# Side-chain substitutions in a minibinder for ribulose phosphate epimerase

The target is a ribulose phosphate epimerase from Pseudomonadota: MTRAVAKGTKSHTGGCLCGAIRFEAQGPAGKPHTCSCKLCQRHSGALTVAWVEFPKEAVAWIGPGGAPSTYRSSDYSSRAFCGTCGGTIGAIDDAPVVALVLGGFDKTSAADLIPVSHSYRGGRPKWWHVECVKPTAE

The starting design is a helical minibinder of 85 residues: DEQERRENEQYQQELKNYLRELEQNAQGLNQQDRDRLQRELQNIRRQLYQQQGGQQKSDKQLDVIQQQLEDTIAKIRRRAREQSQ

Folding the sequences together gives this model.
Amino acid sequence: MTRAVAKGTKSHTGGCLCGAIRFEAQGPAGKPHTCSCKLCQRHSGALTVAWVEFPKEAVAWIGPGGAPSTYRSSDYSSRAFCGTCGGTIGAIDDAPVVALVLGGFDKTSAADLIPVSHSYRGGRPKWWHVECVKPTAE
Amino acid sequence: DEQERRENEQYQQELKNYLRELEQNAQGLNQQDRDRLQRELQNIRRQLYQQQGGQQKSDKQLDVIQQQLEDTIAKIRRRAREQSQ
């Protein structure tokens, strides 16, 4: 039943550069994807950002700096970052979802983090390619 | 190359899935808002499904459609909040 899933459920951890912002996210990550929109690029400094999503209740802010700082970037979402070091954390939507950038994760090899879609592909310069190769099943 | 074409096709399919979700979300609005937002979504649908001639949309064209969908979900969410007051 669901209790067995809880025993096998992943727990993902990560945070900012300086350690003030730390998160623990319970359960499998949802909607693993990349994005190359201008907002993602300017928020992170990267040409392409890899993201996953969790329900808000699945994410705990466990670091000494508490919850991340935010910047209201649209009518429905805020960009999250560390106010001390500037490190990119994610986005907090008005819907009950927290999106986290993979670059903040302590471990990134888990299968539930592998992007399965690519948003705003037109934001990539033509010389920039992102390839996601599934791990060998052997 | 072939991988870029495959990923572009996947991008287009994901936007079609997103559009279907928004069409369903608009059903929860009152009649006036639903009718207006469904017309906006139908215009987006025409742009996305307009394949007469077999043309593949570029990634930049799909970015425009994605932005339209995100603008529309923001409207749907705002109207839903107003109805609950």

The site centres on a target loop, V116 to Y120, and the short helical stretch after it, R121 to G123. This segment offers backbone groups for hydrogen bonding, an aromatic ring and a positive charge, with target R124, H129 and Y76 nearby. The binder meets it with helices 1 and 3.

All structures and changes in binding described here are computed, not measured. Each design is built on and compared with the baseline, the best design so far.

## 1. Q66S/A74Y

In the Q66S/A74Y variant, predicted recognition of the target is poorer than in the starting baseline. Binder Q66, on helix 3, originally hydrogen-bonds to target S119 and the Y120 backbone, while A74 rests against target Y76. Serine may be too short or tyrosine too bulky, but the variant cannot be placed reliably, and the effects cannot be separated.

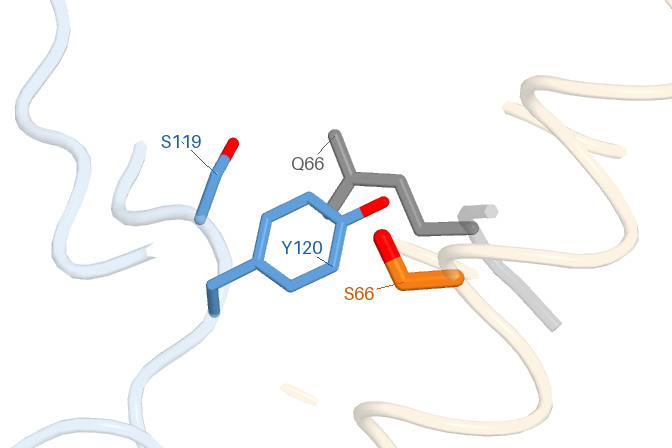
Q66S beside target S119 and Y120, with the old side chain gray, the new one orange and target residues blue. Each close-up shows one of several predicted models, with close polar atoms joined by dashes; the text follows the consensus of the predictions, so the two can differ.

## 2. Q3H/A74V

Once Q3H/A74V is in the sequence, affinity is expected to be about unchanged. Position 3, on helix 1, only grazes the target, at E131 before and H129 after. Valine keeps alanine's contact with target Y76, suggesting room for a small branched group. Binder E4 loses its salt bridge to target R121 at no evident net cost. Neither substitution is kept.

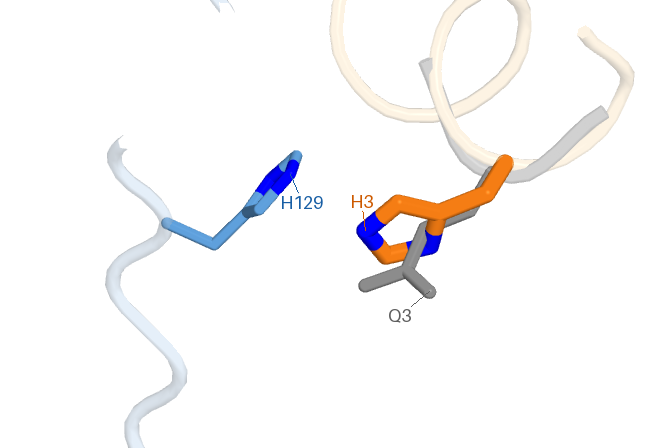
Q3H near target H129, with the old binder overlaid on the new pose.

## 3. Q66F

The predicted outcome of Q66F is a loss of binding. Phenylalanine lies against target S119 and Y120 but cannot make the hydrogen bonds of glutamine's amide. Packing alone seems a poor replacement here, and Q66 stays.

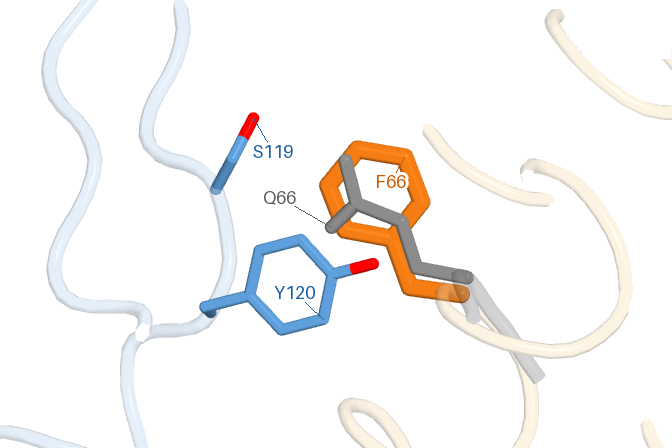
Q66F with target S119 and Y120.

## 4. Q10E/I73R

With Q10E/I73R, the binder is predicted to bind far more strongly than the baseline. On helix 1, position 10 trades a hydrogen bond to the target V116 backbone for a salt bridge with target R121. That arginine also gains binder E14 as a partner and loses its bridges to E4, E7 and D59.

On helix 3, I73 has no stable contact, and its replacement sits near target K31, a potentially repulsive pairing. Binder Q67 gains a hydrogen bond to target Y120, and R77 meets target A95. The reorganized salt bridges plausibly help, although neither substitution is tested alone. Both enter the baseline.

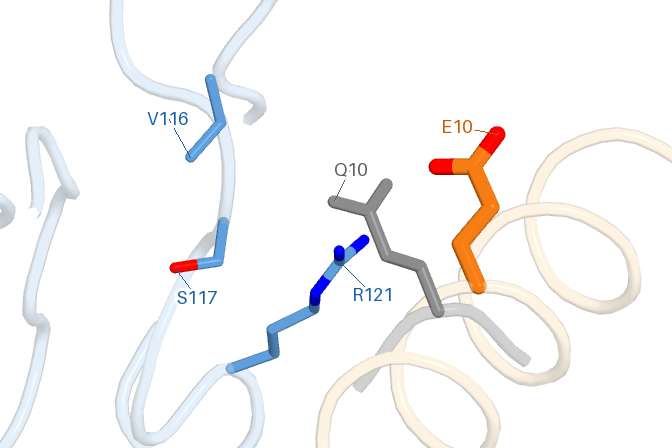
Q10E with target V116, S117 and R121.

## 5. Y11L

Modelled binding under Y11L is severely impaired. Binder Y11, on helix 1, lies against target Y120 and R121 and hydrogen-bonds to the Y120 backbone. Leucine has neither ring nor hydroxyl, and no dependable bound arrangement emerges. Either feature could matter, and the tyrosine is retained.

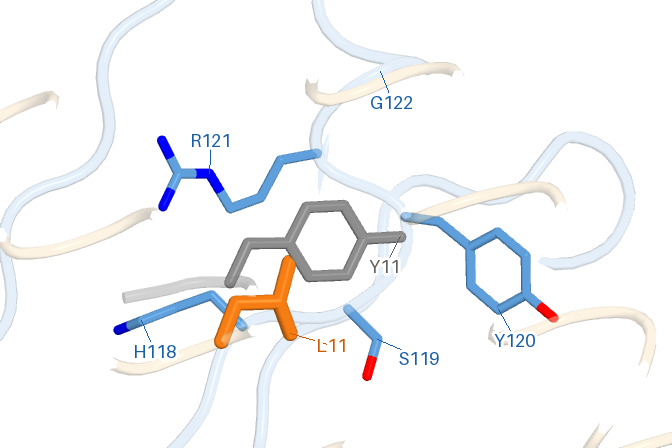
Y11L beside target H118 through G122.

## 6. D71E/R81W

The prediction for D71E/R81W is probably tighter binding than the baseline. Near the end of helix 3, R81 contacts target D94, whereas tryptophan lies against P96. Aromatic faces often pack well on proline rings, which may explain the gain, though W81 is not tested alone. Position 71 loses its faint contact with target Y76. Binder R73 now packs against target K31, and R77 shifts from target A95 to V97. Both substitutions are carried forward.

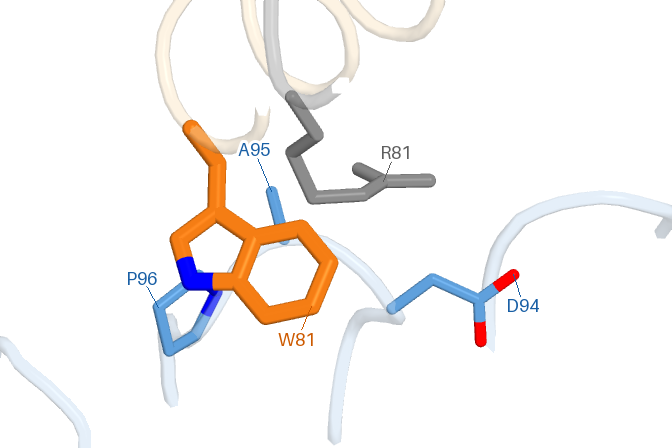
R81W with target D94, A95 and P96.

## 7. Q67V

In the Q67V variant, computed recognition is poorer than in the baseline. This helix 3 position still touches target Y120, but nonpolar packing replaces a hydrogen bond. As at position 66, the polar interaction appears more valuable, so glutamine remains.

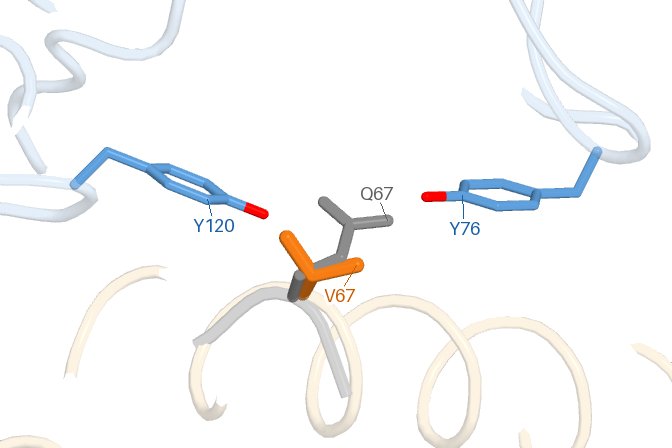
Q67V with target Y76 and Y120.

## 8. E7S/Q66L

Once E7S/Q66L is introduced, predicted affinity is much lower. In the baseline, E7 on helix 1 forms a salt bridge with target R124 and hydrogen-bonds to H129 and, through its own backbone, to R121. Serine removes the charge, while leucine removes the amide that Q66 offers to the target Y120 backbone. Either loss could contribute, but the variant's placement is uncertain. The pair is dropped.

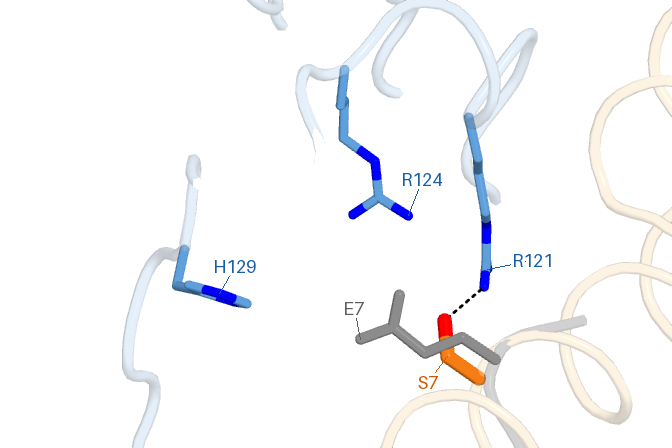
E7S with target R121, R124 and H129.

## 9. E14Q/A74Y

The computed outcome of E14Q/A74Y is a large loss of binding. On helix 1, glutamine preserves E14's contact with target S117 and its hydrogen bond to the H118 backbone, but loses the R121 salt bridge. Binder Y74 keeps the contact with target Y76 and also reaches D93.

Binder D59 regains its bridge to target R121, while Q3 and E7 lose hydrogen bonds. The missing charge is a plausible cause, but A74Y also appears in the weaker design 1, so bulk may contribute. The baseline stands.

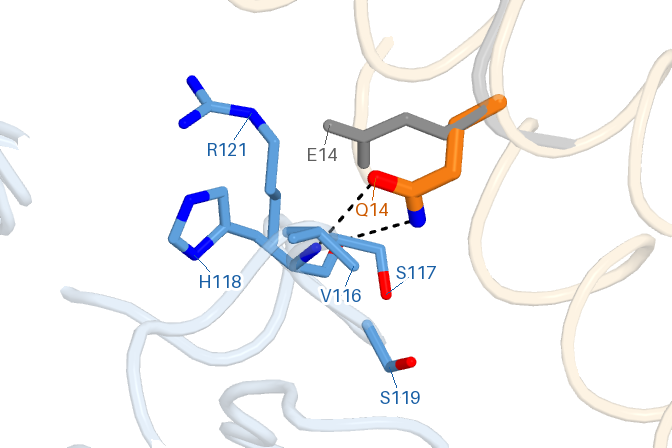
E14Q with target V116 through S119 and R121.

## 10. D59V/D63E

The D59V/D63E binder is predicted to bind far more weakly than the baseline. D63, on helix 3, hydrogen-bonds to the backbone of target R121, G122 and G123, much as a carboxylate caps the start of a helix. The longer glutamate keeps only the bond to G122, suggesting that reach matters. However, V59 also gives up D59's packing against target R121, and binder E7 loses contacts. Neither substitution is adopted.

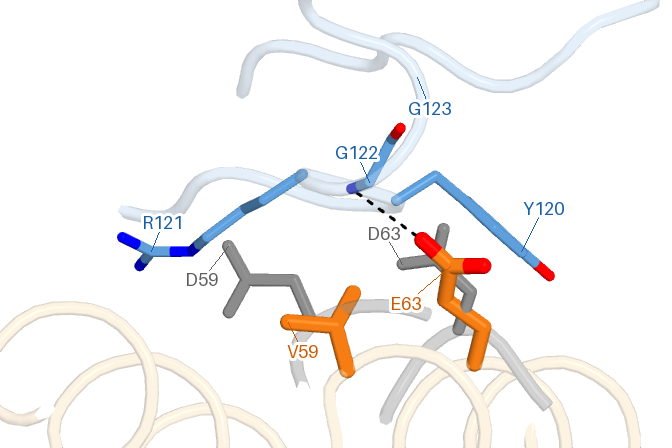
D63E and D59V beside target Y120 through G123.

## 11. E14H/K60T

Binding under E14H/K60T is expected to be greatly impaired. Histidine still touches target S117 but loses the H118 backbone bond and the R121 salt bridge. On helix 3, the short threonine merely brushes target G122, whose backbone K60 hydrogen-bonds. Target R121 also loses its bridge to binder E10 and pairs with D59. Lost polar contacts on either helix could explain the result, and the baseline is unchanged.

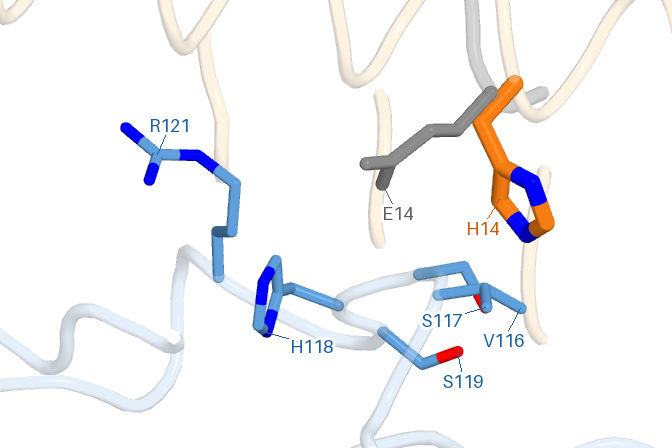
E14H with target V116 through S119 and R121.

## 12. E7L/D63Y

E7L/D63Y is modelled as probably far looser than the baseline. Leucine cannot reproduce E7's salt bridge with target R124, and tyrosine puts a large ring where D63 meets the backbone of target R121 to G123. Crowding is plausible but unconfirmed, since the complex has no trustworthy geometry. Both acidic residues stay.

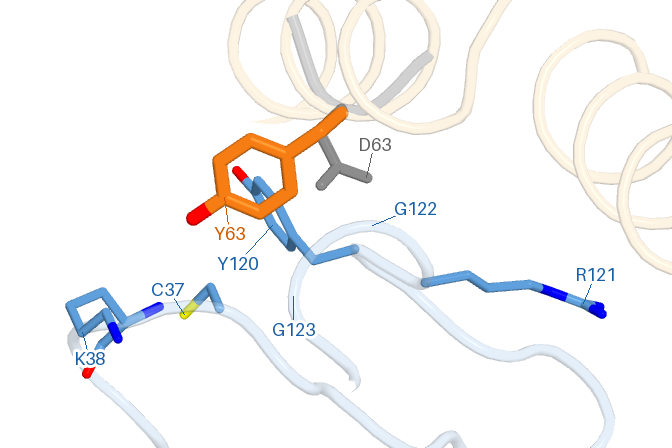
D63Y, overlaid on the earlier design's pose, with target C37, K38 and Y120 through G123.

## 13. E70D

In the E70D variant, predicted recognition is improved over the baseline. There, E70 on helix 3 only packs against target Y120, whereas aspartate hydrogen-bonds to it. Binder Q67 adds a bond from its backbone to the same tyrosine, and Q66 switches its hydrogen bond from the target Y120 backbone to S119. Some contacts with target H129 disappear. Since charge is conserved, the shorter side chain probably fits this polar network better. E70D joins the baseline.

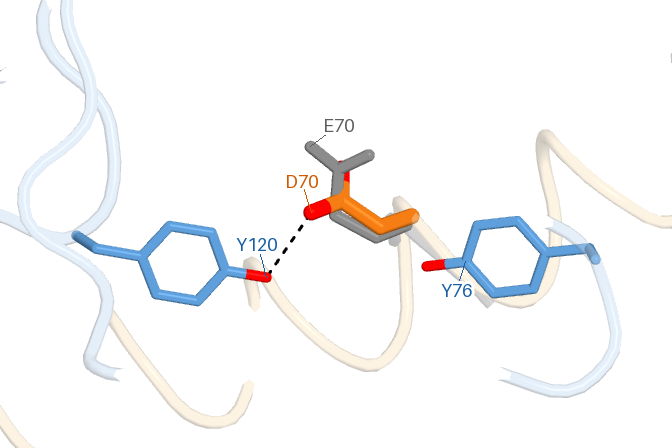
E70D with target Y76 and Y120.

## 14. E71Y

With E71Y in place, computed affinity is essentially unchanged. Tyrosine turns a glancing contact with target Y76 into fuller packing. The contacts do not explain why this brings no benefit, and E71 is retained.

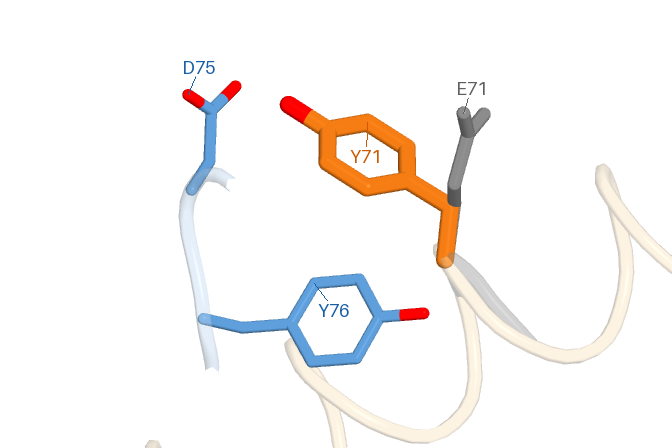
E71Y with target D75 and Y76.

## 15. D63N

The predicted outcome of D63N is a large loss of binding. Asparagine is nearly aspartate's size and still touches target Y120 and G122, yet the backbone hydrogen bonds to R121, G122 and G123 vanish. Binder E7, D59 and K60 lose contacts too. This single substitution suggests that the site needs the carboxylate itself, and D63 stays.

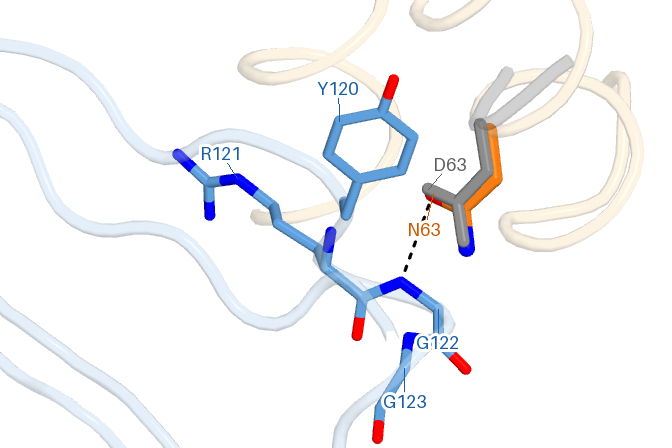
D63N beside target Y120 through G123.

## 16. D63L

The D63L binder is expected to bind much more weakly than the baseline. Leucine branches like aspartate but cannot accept hydrogen bonds from the target backbone, the likely reason for the loss. No convincing bound position is found, and the substitution is discarded.

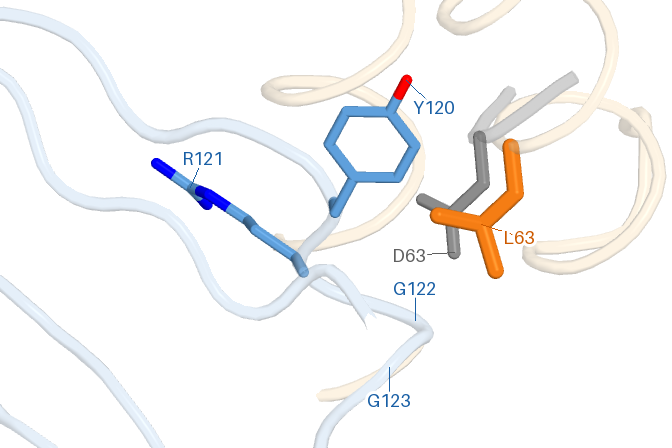
D63L beside target Y120 through G123.

## 17. Q66E/R73Q

Predicted binding under Q66E/R73Q is roughly preserved. Glutamate keeps Q66's packing and its hydrogen bond to target S119, and adds a bond to the Y120 backbone. Binder R73 forms a salt bridge with target E53 in this baseline, whereas glutamine only skims target K31. The effects may both be small or may cancel. The pair is not kept.

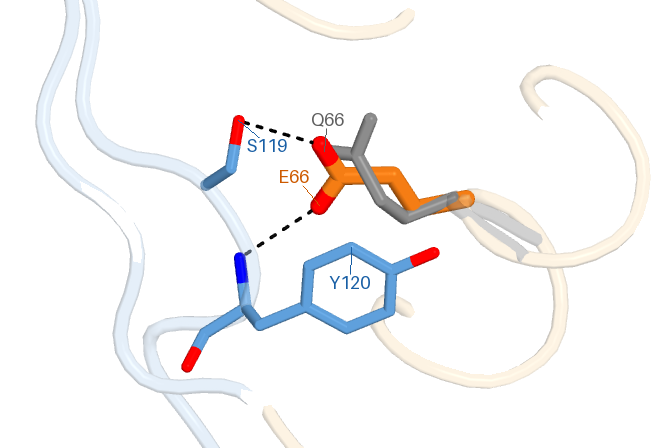
Q66E with target S119 and Y120.

## What the target wants from a binder

Design 13 is the best overall, with far stronger predicted binding than the start. It carries Q10E/E70D/D71E/I73R/R81W.

Its sequence is: DEQERRENEEYQQELKNYLRELEQNAQGLNQQDRDRLQRELQNIRRQLYQQQGGQQKSDKQLDVIQQQLDETRAKIRRRAWEQSQ

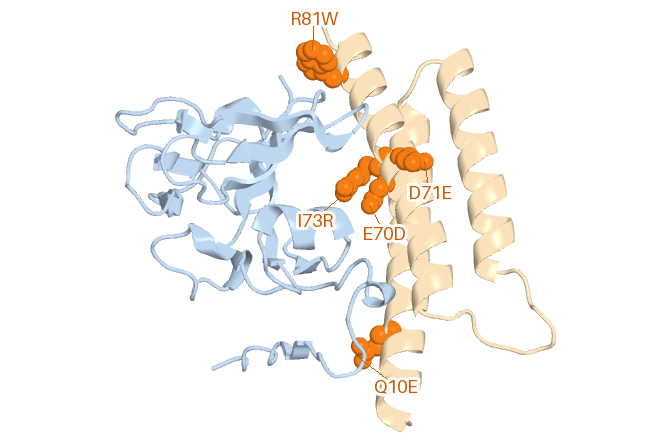
The final complex, with the target pale blue, the binder pale orange and side chains that differ from the start as orange spheres.

The predictions most clearly favor aspartate at binder position 63, facing the backbone of target R121 to G123, and tyrosine at 11, against target Y120 and R121. Around target S119 and Y120, they favor hydrogen-bonding side chains: glutamine or perhaps glutamate at 66, glutamine at 67 and the short aspartate at 70.

With less certainty, because the evidence comes from paired substitutions, they favor binder glutamates at 7, 10 and 14 facing the target's arginines, retention of D59 and K60, a small residue at 74, and tryptophan at 81 against target P96. Binder positions 3 and 71 appear tolerant.

The predictions argue against neutralizing or enlarging D63, trading Y11 for leucine, and replacing the central hydrogen bonds with nonpolar packing.